Client: Which surface does this minibinder cover on its target, the DUF4351 domain-containing protein from Chromatiaceae?

Target: MATGFAARFTEQGRQQGETHLVLRLLNRRVGSVPDAYRQRIESLPVDQIETLGEDLLDFTGPADLEAWLARH

Starting binder: SNEEAVANLTPEERQQNIEQLRAAGPLIGKLFRRTLERTGKSVDEVLEELLPAFEVFIEIAKEMGLTEEFRDEIELLEALKARVEAFRAAR

A model of the two together, with the target as the first chain:
Amino acid sequence: MATGFAARFTEQGRQQGETHLVLRLLNRRVGSVPDAYRQRIESLPVDQIETLGEDLLDFTGPADLEAWLARH
Amino acid sequence: SNEEAVANLTPEERQQNIEQLRAAGPLIGKLFRRTLERTGKSVDEVLEELLPAFEVFIEIAKEMGLTEEFRDEIELLEALKARVEAFRAAR
Repeated sequence: MATGFAARFTEQGRQQGETHLVLRLLNRRVGSVPDAYRQRIESLPVDQIETLGEDLLDFTGPADLEAWLARH
Repeated sequence: SNEEAVANLTPEERQQNIEQLRAAGPLIGKLFRRTLERTGKSVDEVLEELLPAFEVFIEIAKEMGLTEEFRDEIELLEALKARVEAFRAAR
């Protein structure tokens, strides 16, 4: 059924769009994100991207991102 | 350049960018609700904290060449900026 394929495609689009937004917010919060960390973040499932989006609001510097990635 | 990359997109690729960005919009609403719940701050205080998230969303739309498709969101951002400015001035 085309509905199941479209739902999977839309979920991938959401993951990509949310990741793009979250990475831009991270850059504003903690500065340039190292490429290795960016690649890790781009591979996170949607629920973890959304958790990062919530948690980054409390970040004060790059060490907070490093600690977050170590826990996830 | 970004302008060259946008100009070289097929119509299908452009539509995919629209859908990706639209799919990401609800995250801002989720962040707003969770911040309100977590902090207990006023609506205006939370809007002030999350204004950068709205700004980034619109920056992405502009970089993708999607200002017409996100015209309502751009107008909303301008209204939110005015509200936050009024809040700051009244505080």

Consultant: A helical face. Binder helix 2 runs past target G13 and G17 to the acidic E50, E54 and D58, while helix 3 covers target L21, L25, R24 and R28. The structures are predictions, and every verdict on binding is computed from them rather than measured.

Client: The first step edits the binder with L31->F + F57->L. L31 rests on target G53 and E54, and F57 grazes target L21.

Consultant: Predicted binding is greatly reduced. Both replacements keep the same partners, so the contacts don't explain it.

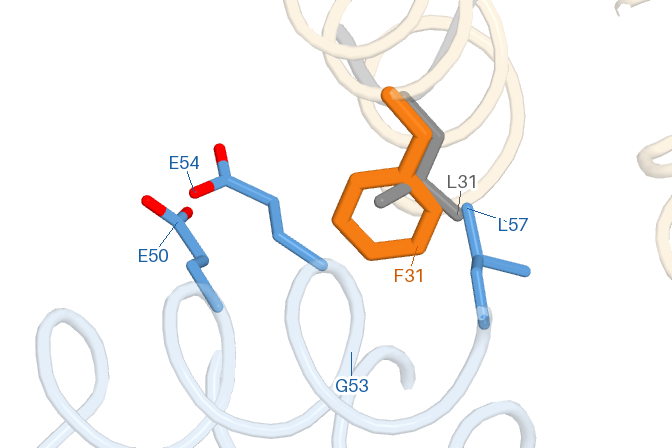
L31->F beside target G53 and E54, with old side chains gray, new ones orange and target residues blue. In every panel, a dashed line is a polar contact in that particular model; the text counts only contacts that most of the models share.

Client: What about R38->D + L50->N? R38 forms a salt bridge with target D58, and L50 packs against target L57.

Consultant: That is predicted to be deleterious. Neither new residue holds a steady contact. Aspartate is probably unwelcome near an acidic patch, and asparagine is a poor cover for leucine.

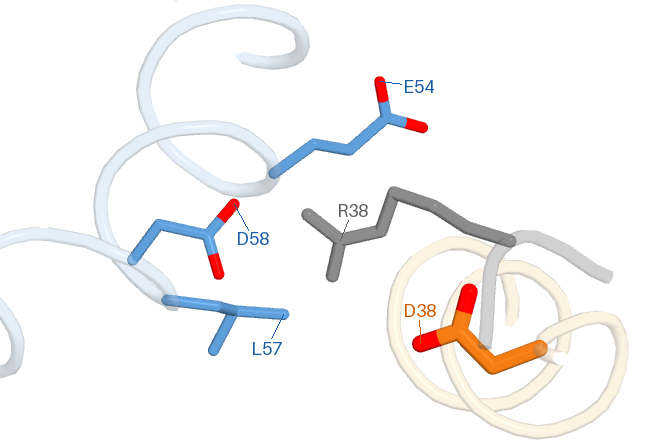
R38->D near target E54, L57 and D58.

Client: Next is Q20->H + V56->Y. Q20 touches target G13 and hydrogen-bonds to target Q16; V56 nestles among target L21, R24, L25 and R28.

Consultant: This is expected to be a much weaker binder, with no reliable placement on the target. Tyrosine may crowd that site, or histidine may forfeit the hydrogen bond.

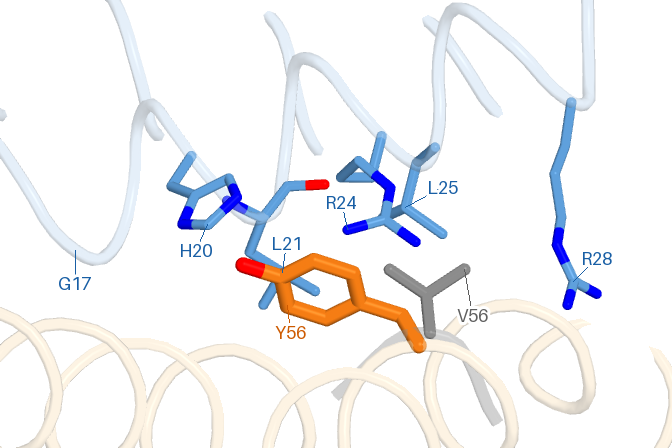
V56->Y overlaid on the incumbent's pose, among target L21, R24, L25 and R28.

Client: And L27->K + E59->D? L27 lies against target E18 and E50, and E59 pairs with target R24 and R28.

Consultant: By the model, it is far less likely to bind, and its position is uncertain. Despite the nearby acids, position 27 may need nonpolar packing more than charge. Aspartate also has less reach toward the arginines.

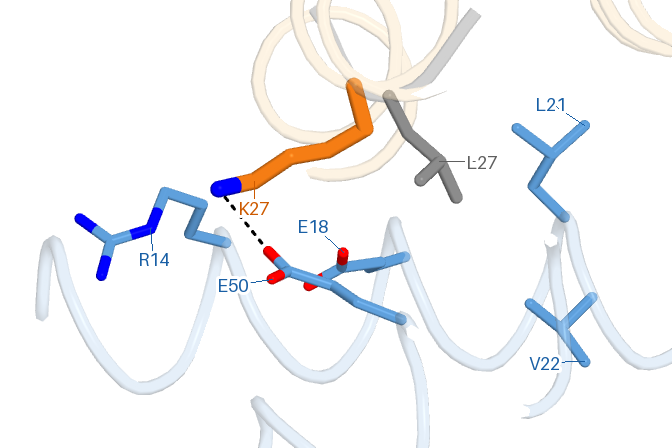
L27->K near target E18, L21 and E50.

Client: Take A24->K + L27->R + L31->S + L50->Y. In order, the old residues touch target G17 and E18, E18 and E50, G53 and E54, and L57.

Consultant: Predicted binding falls sharply, and no dependable complex emerges. Lysine may not fit where alanine approaches a glycine, but much of the nonpolar face changes at once.

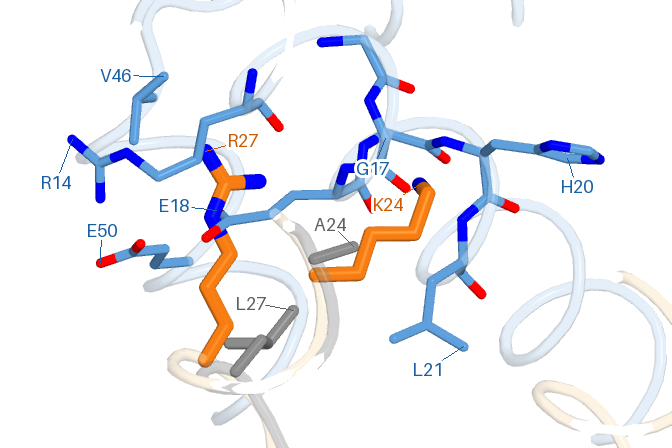
A24->K + L27->R overlaid on the incumbent's pose, near target G17, E18 and E50.

Client: How does L27->P + I60->N fare? L27 meets target E18 and E50, while I60 covers target H20, L21 and R24.

Consultant: It is predicted to be strongly deleterious, leaving the docking unresolved. Proline probably disrupts helix 2, and asparagine gives up nonpolar surface on helix 3.

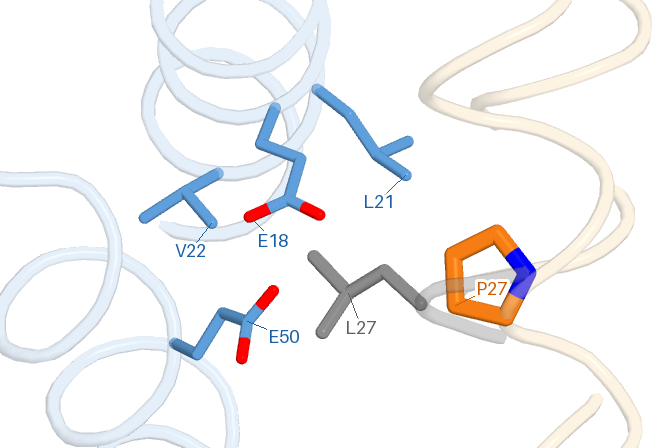
L27->P overlaid on the incumbent's pose, near target E18, L21 and E50.

Client: Suppose those positions, with the same starting contacts, get L27->Y + I60->E.

Consultant: A much weaker binder is expected, again without a trustworthy pose. Tyrosine may be too large, and glutamate would put a charge against target L21.

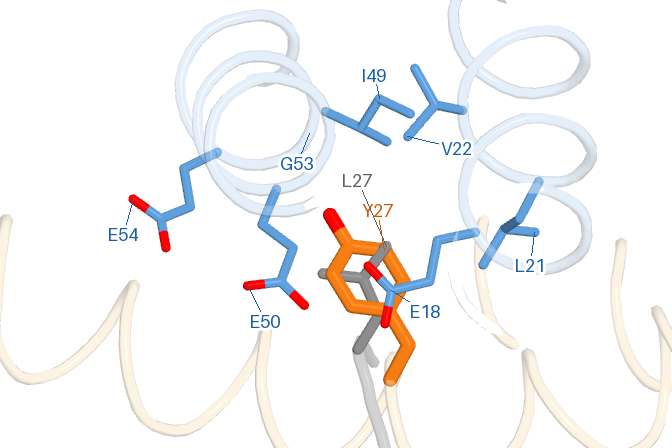
L27->Y near target E18, L21 and E50.

Client: Then Q16->S + L27->I? Binder Q16 brushes target F9, and L27 still sits on target E18 and E50.

Consultant: Predicted binding is greatly reduced. Serine makes no lasting contact, while isoleucine keeps leucine's partners. Its branching close to the backbone might suit the helix less, but the contacts offer little explanation.

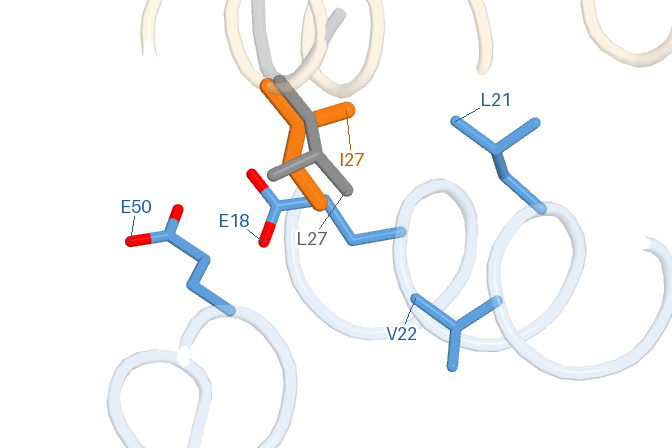
L27->I beside target E18 and E50.

Client: R38->Q + E63->S replaces residues that form salt bridges with target D58 and R24, respectively.

Consultant: The model makes this far less likely to bind. Glutamine has no stable partner and serine hardly reaches target R24. Binder E59 also loses R24, and binder I28 loses target L21. The missing charge pairs plausibly loosen both helices' hold.

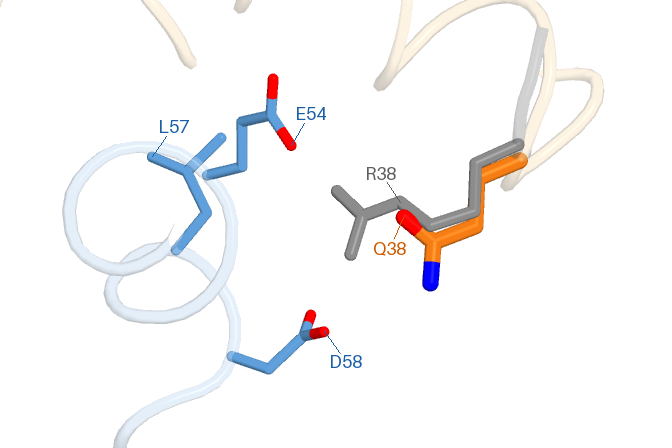
R38->Q near target E54, L57 and D58.

Client: What of T35->I + E63->Q? T35 skims target L57, and E63 pairs with target R24.

Consultant: The pair is predicted to be strongly deleterious. Isoleucine packs against target L57 and glutamine hydrogen-bonds to R24, but binder I28 loses target L21 and binder E55 loses its bridge to target R28. A neutral hydrogen bond may be a poor substitute for the charge pair.

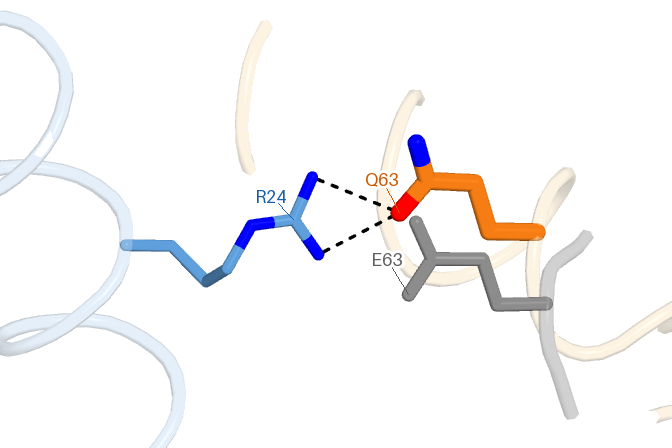
E63->Q beside target R24.

Client: Consider E19->L + E63->N. E19 has no regular partner, and E63 has its bridge to target R24.

Consultant: Predicted binding drops steeply. Leucine stays out of contact, asparagine only grazes R24, and binder A24 and I60 lose some packing. Each replacement of E63 accompanies a large loss, suggesting its charge matters, though none comes alone.

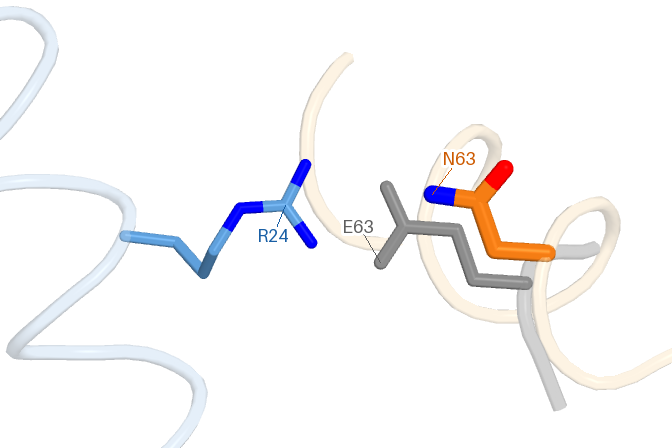
E63->N near target R24.

Client: Now Q15->M + V56->E. Q15 makes no steady contact, and V56 touches target L21, R24, L25 and R28.

Consultant: This is expected to be a stronger binder, and it becomes the incumbent. E56 forms salt bridges with target R24 and R28, which binder E59 gives up, and still packs against L25. Methionine stays off the interface, so glutamate's fit between the arginines is the likelier cause.

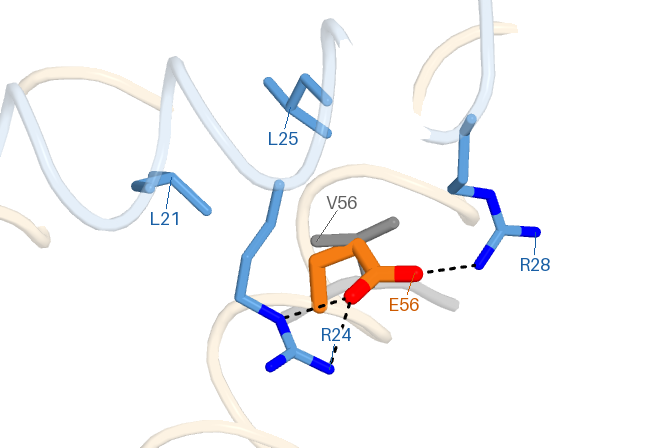
V56->E among target L21, R24, L25 and R28.

Client: On that background, what does E19->I + T35->R do? E19 here just brushes target F9, as T35 does target L57.

Consultant: Predicted binding is improved, and both edits carry forward. I19 has no steady contact, while R35 lies along target L57 and pairs with D58. Arginine probably suits the spot by offering a nonpolar stem and a charged tip.

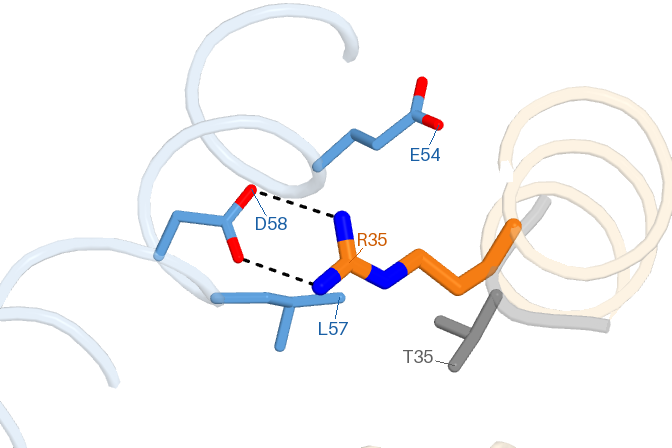
T35->R beside target L57 and D58.

Client: Next comes A23->G + A53->V + E59->V + M64->L. A23 contacts target R14 and A53 target L25; E59 and M64 lightly touch target R24 and H20, respectively.

Consultant: The incumbent stays, as this is predicted to be deleterious. V53 keeps target L25 and V59 still skims R24, but G23 makes only glancing contacts and L64 none that last. Binder Q20 loses its hydrogen bond, and binder E49 nears the like-charged target D58. Lost packing and repulsion may both contribute.

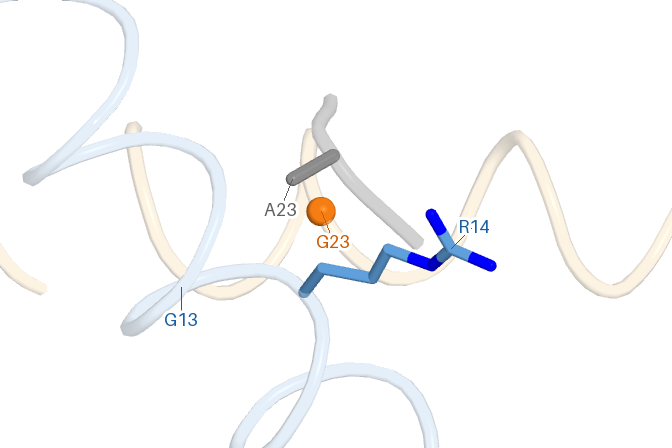
A23->G near target G13 and R14.

Client: And L27->N + A53->L, where leucine meets target E18 and E50 and alanine meets target L25?

Consultant: By the model, binding is far less likely, with no convincing pose. Asparagine may shed needed packing, or leucine may overfill alanine's space.

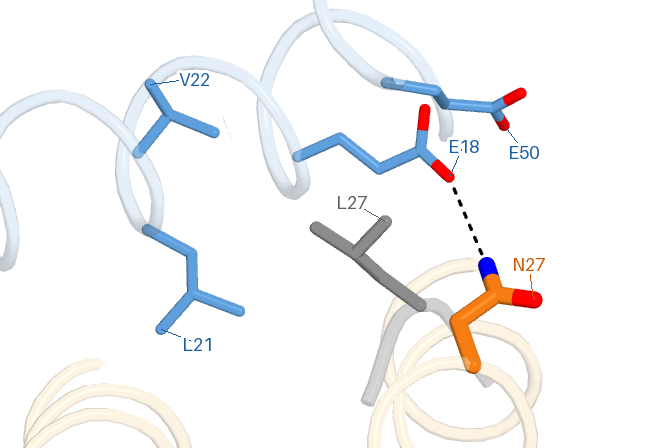
L27->N near target E18, L21 and E50.

Client: How about L27->F + L31->G? These leucines cover target E18 and E50, and G53 and E54.

Consultant: Expect a much weaker binder, which the model cannot place with confidence. The ring may fit badly, while glycine removes a side chain and tends to destabilize helices.

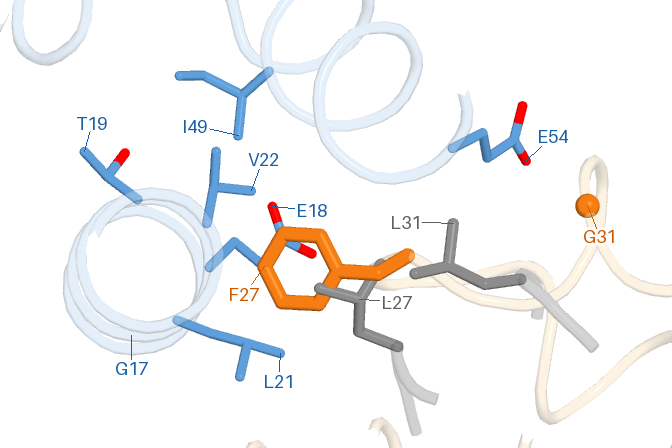
L27->F + L31->G near target E18, L21 and E54.

Client: Take A23->H + P26->G + E37->R + P52->D. A23 touches target R14 and P52 now touches target R28; P26 and E37 have no steady partners.

Consultant: The set is predicted to be beneficial, giving a new incumbent. H23 packs against target G13 and R14. D52 keeps target R28 and adds a salt bridge to R29, which also gains a backbone hydrogen bond with binder E49. G26 and R37 stay out of contact. Wider coverage and matched charge are plausible reasons, but no edit is isolated.

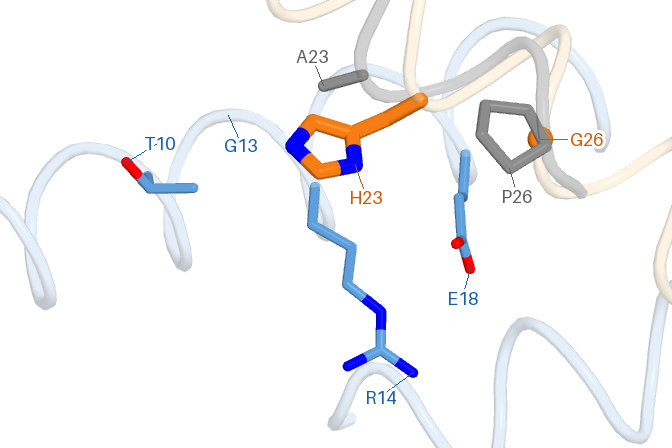
A23->H + P26->G near target G13, R14 and E18.

Client: What happens with L31->T + R34->N? L31 rests on target G53 and E54; R34 touches E54 and pairs with target E50.

Consultant: Predicted binding is essentially unchanged, so the incumbent stands. T31 keeps target E54, and N34 barely reaches it. New packing of binder K30 on target E50 and binder E56 on target L25 may compensate.

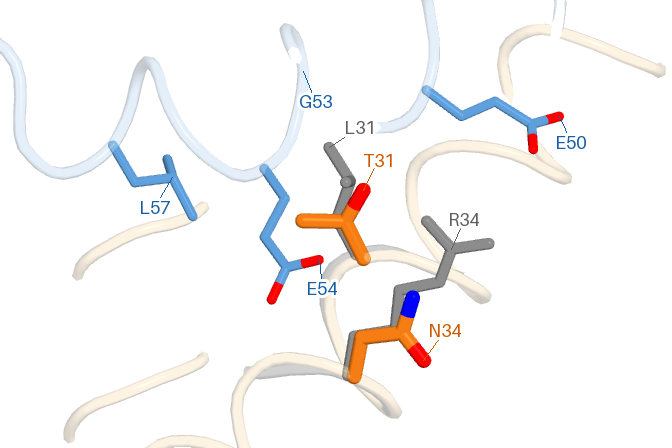
L31->T + R34->N near target E50, G53 and E54.

Client: Which design comes out best, and what does this target want?

Consultant: The best carries Q15->M + E19->I + A23->H + P26->G + T35->R + E37->R + P52->D + V56->E. It is expected to be a much stronger binder than the start, with a confidently modelled interface.

Final binder: SNEEAVANLTPEERMQNIIQLRHAGGLIGKLFRRRLRRTGKSVDEVLEELLDAFEEFIEIAKEMGLTEEFRDEIELLEALKARVEAFRAAR

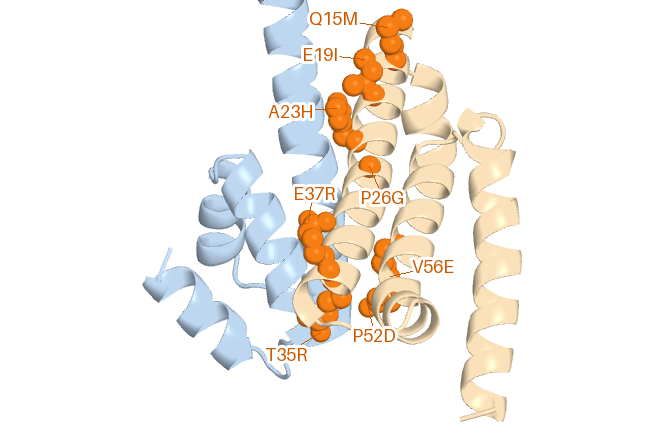
The final complex, with the target pale blue, the binder pale orange and side chains changed from the start as orange spheres.

Consultant: The predictions favor a nonpolar center flanked by complementary charges. Binder A24, I28 and I60 cover target L21, with a small A53 on target L25 and L50 on target L57. Leucine looks safest at binder position 27, since every replacement, always alongside other edits, accompanies a large predicted loss. At one end, binder Q20 and H23 lie over target G13.

Acids at binder positions 52, 55, 56 and 63 suit target R24, R28 and R29, while binder K30, R35 and R38 suit target E50, D58 and E54. Binder positions 31 and 34 tolerate threonine and asparagine together. The predictions argue against removing the charge at binder 38 or 63, putting polar residues at 50 or 60, or placing aromatic rings at 27, 31 or 56.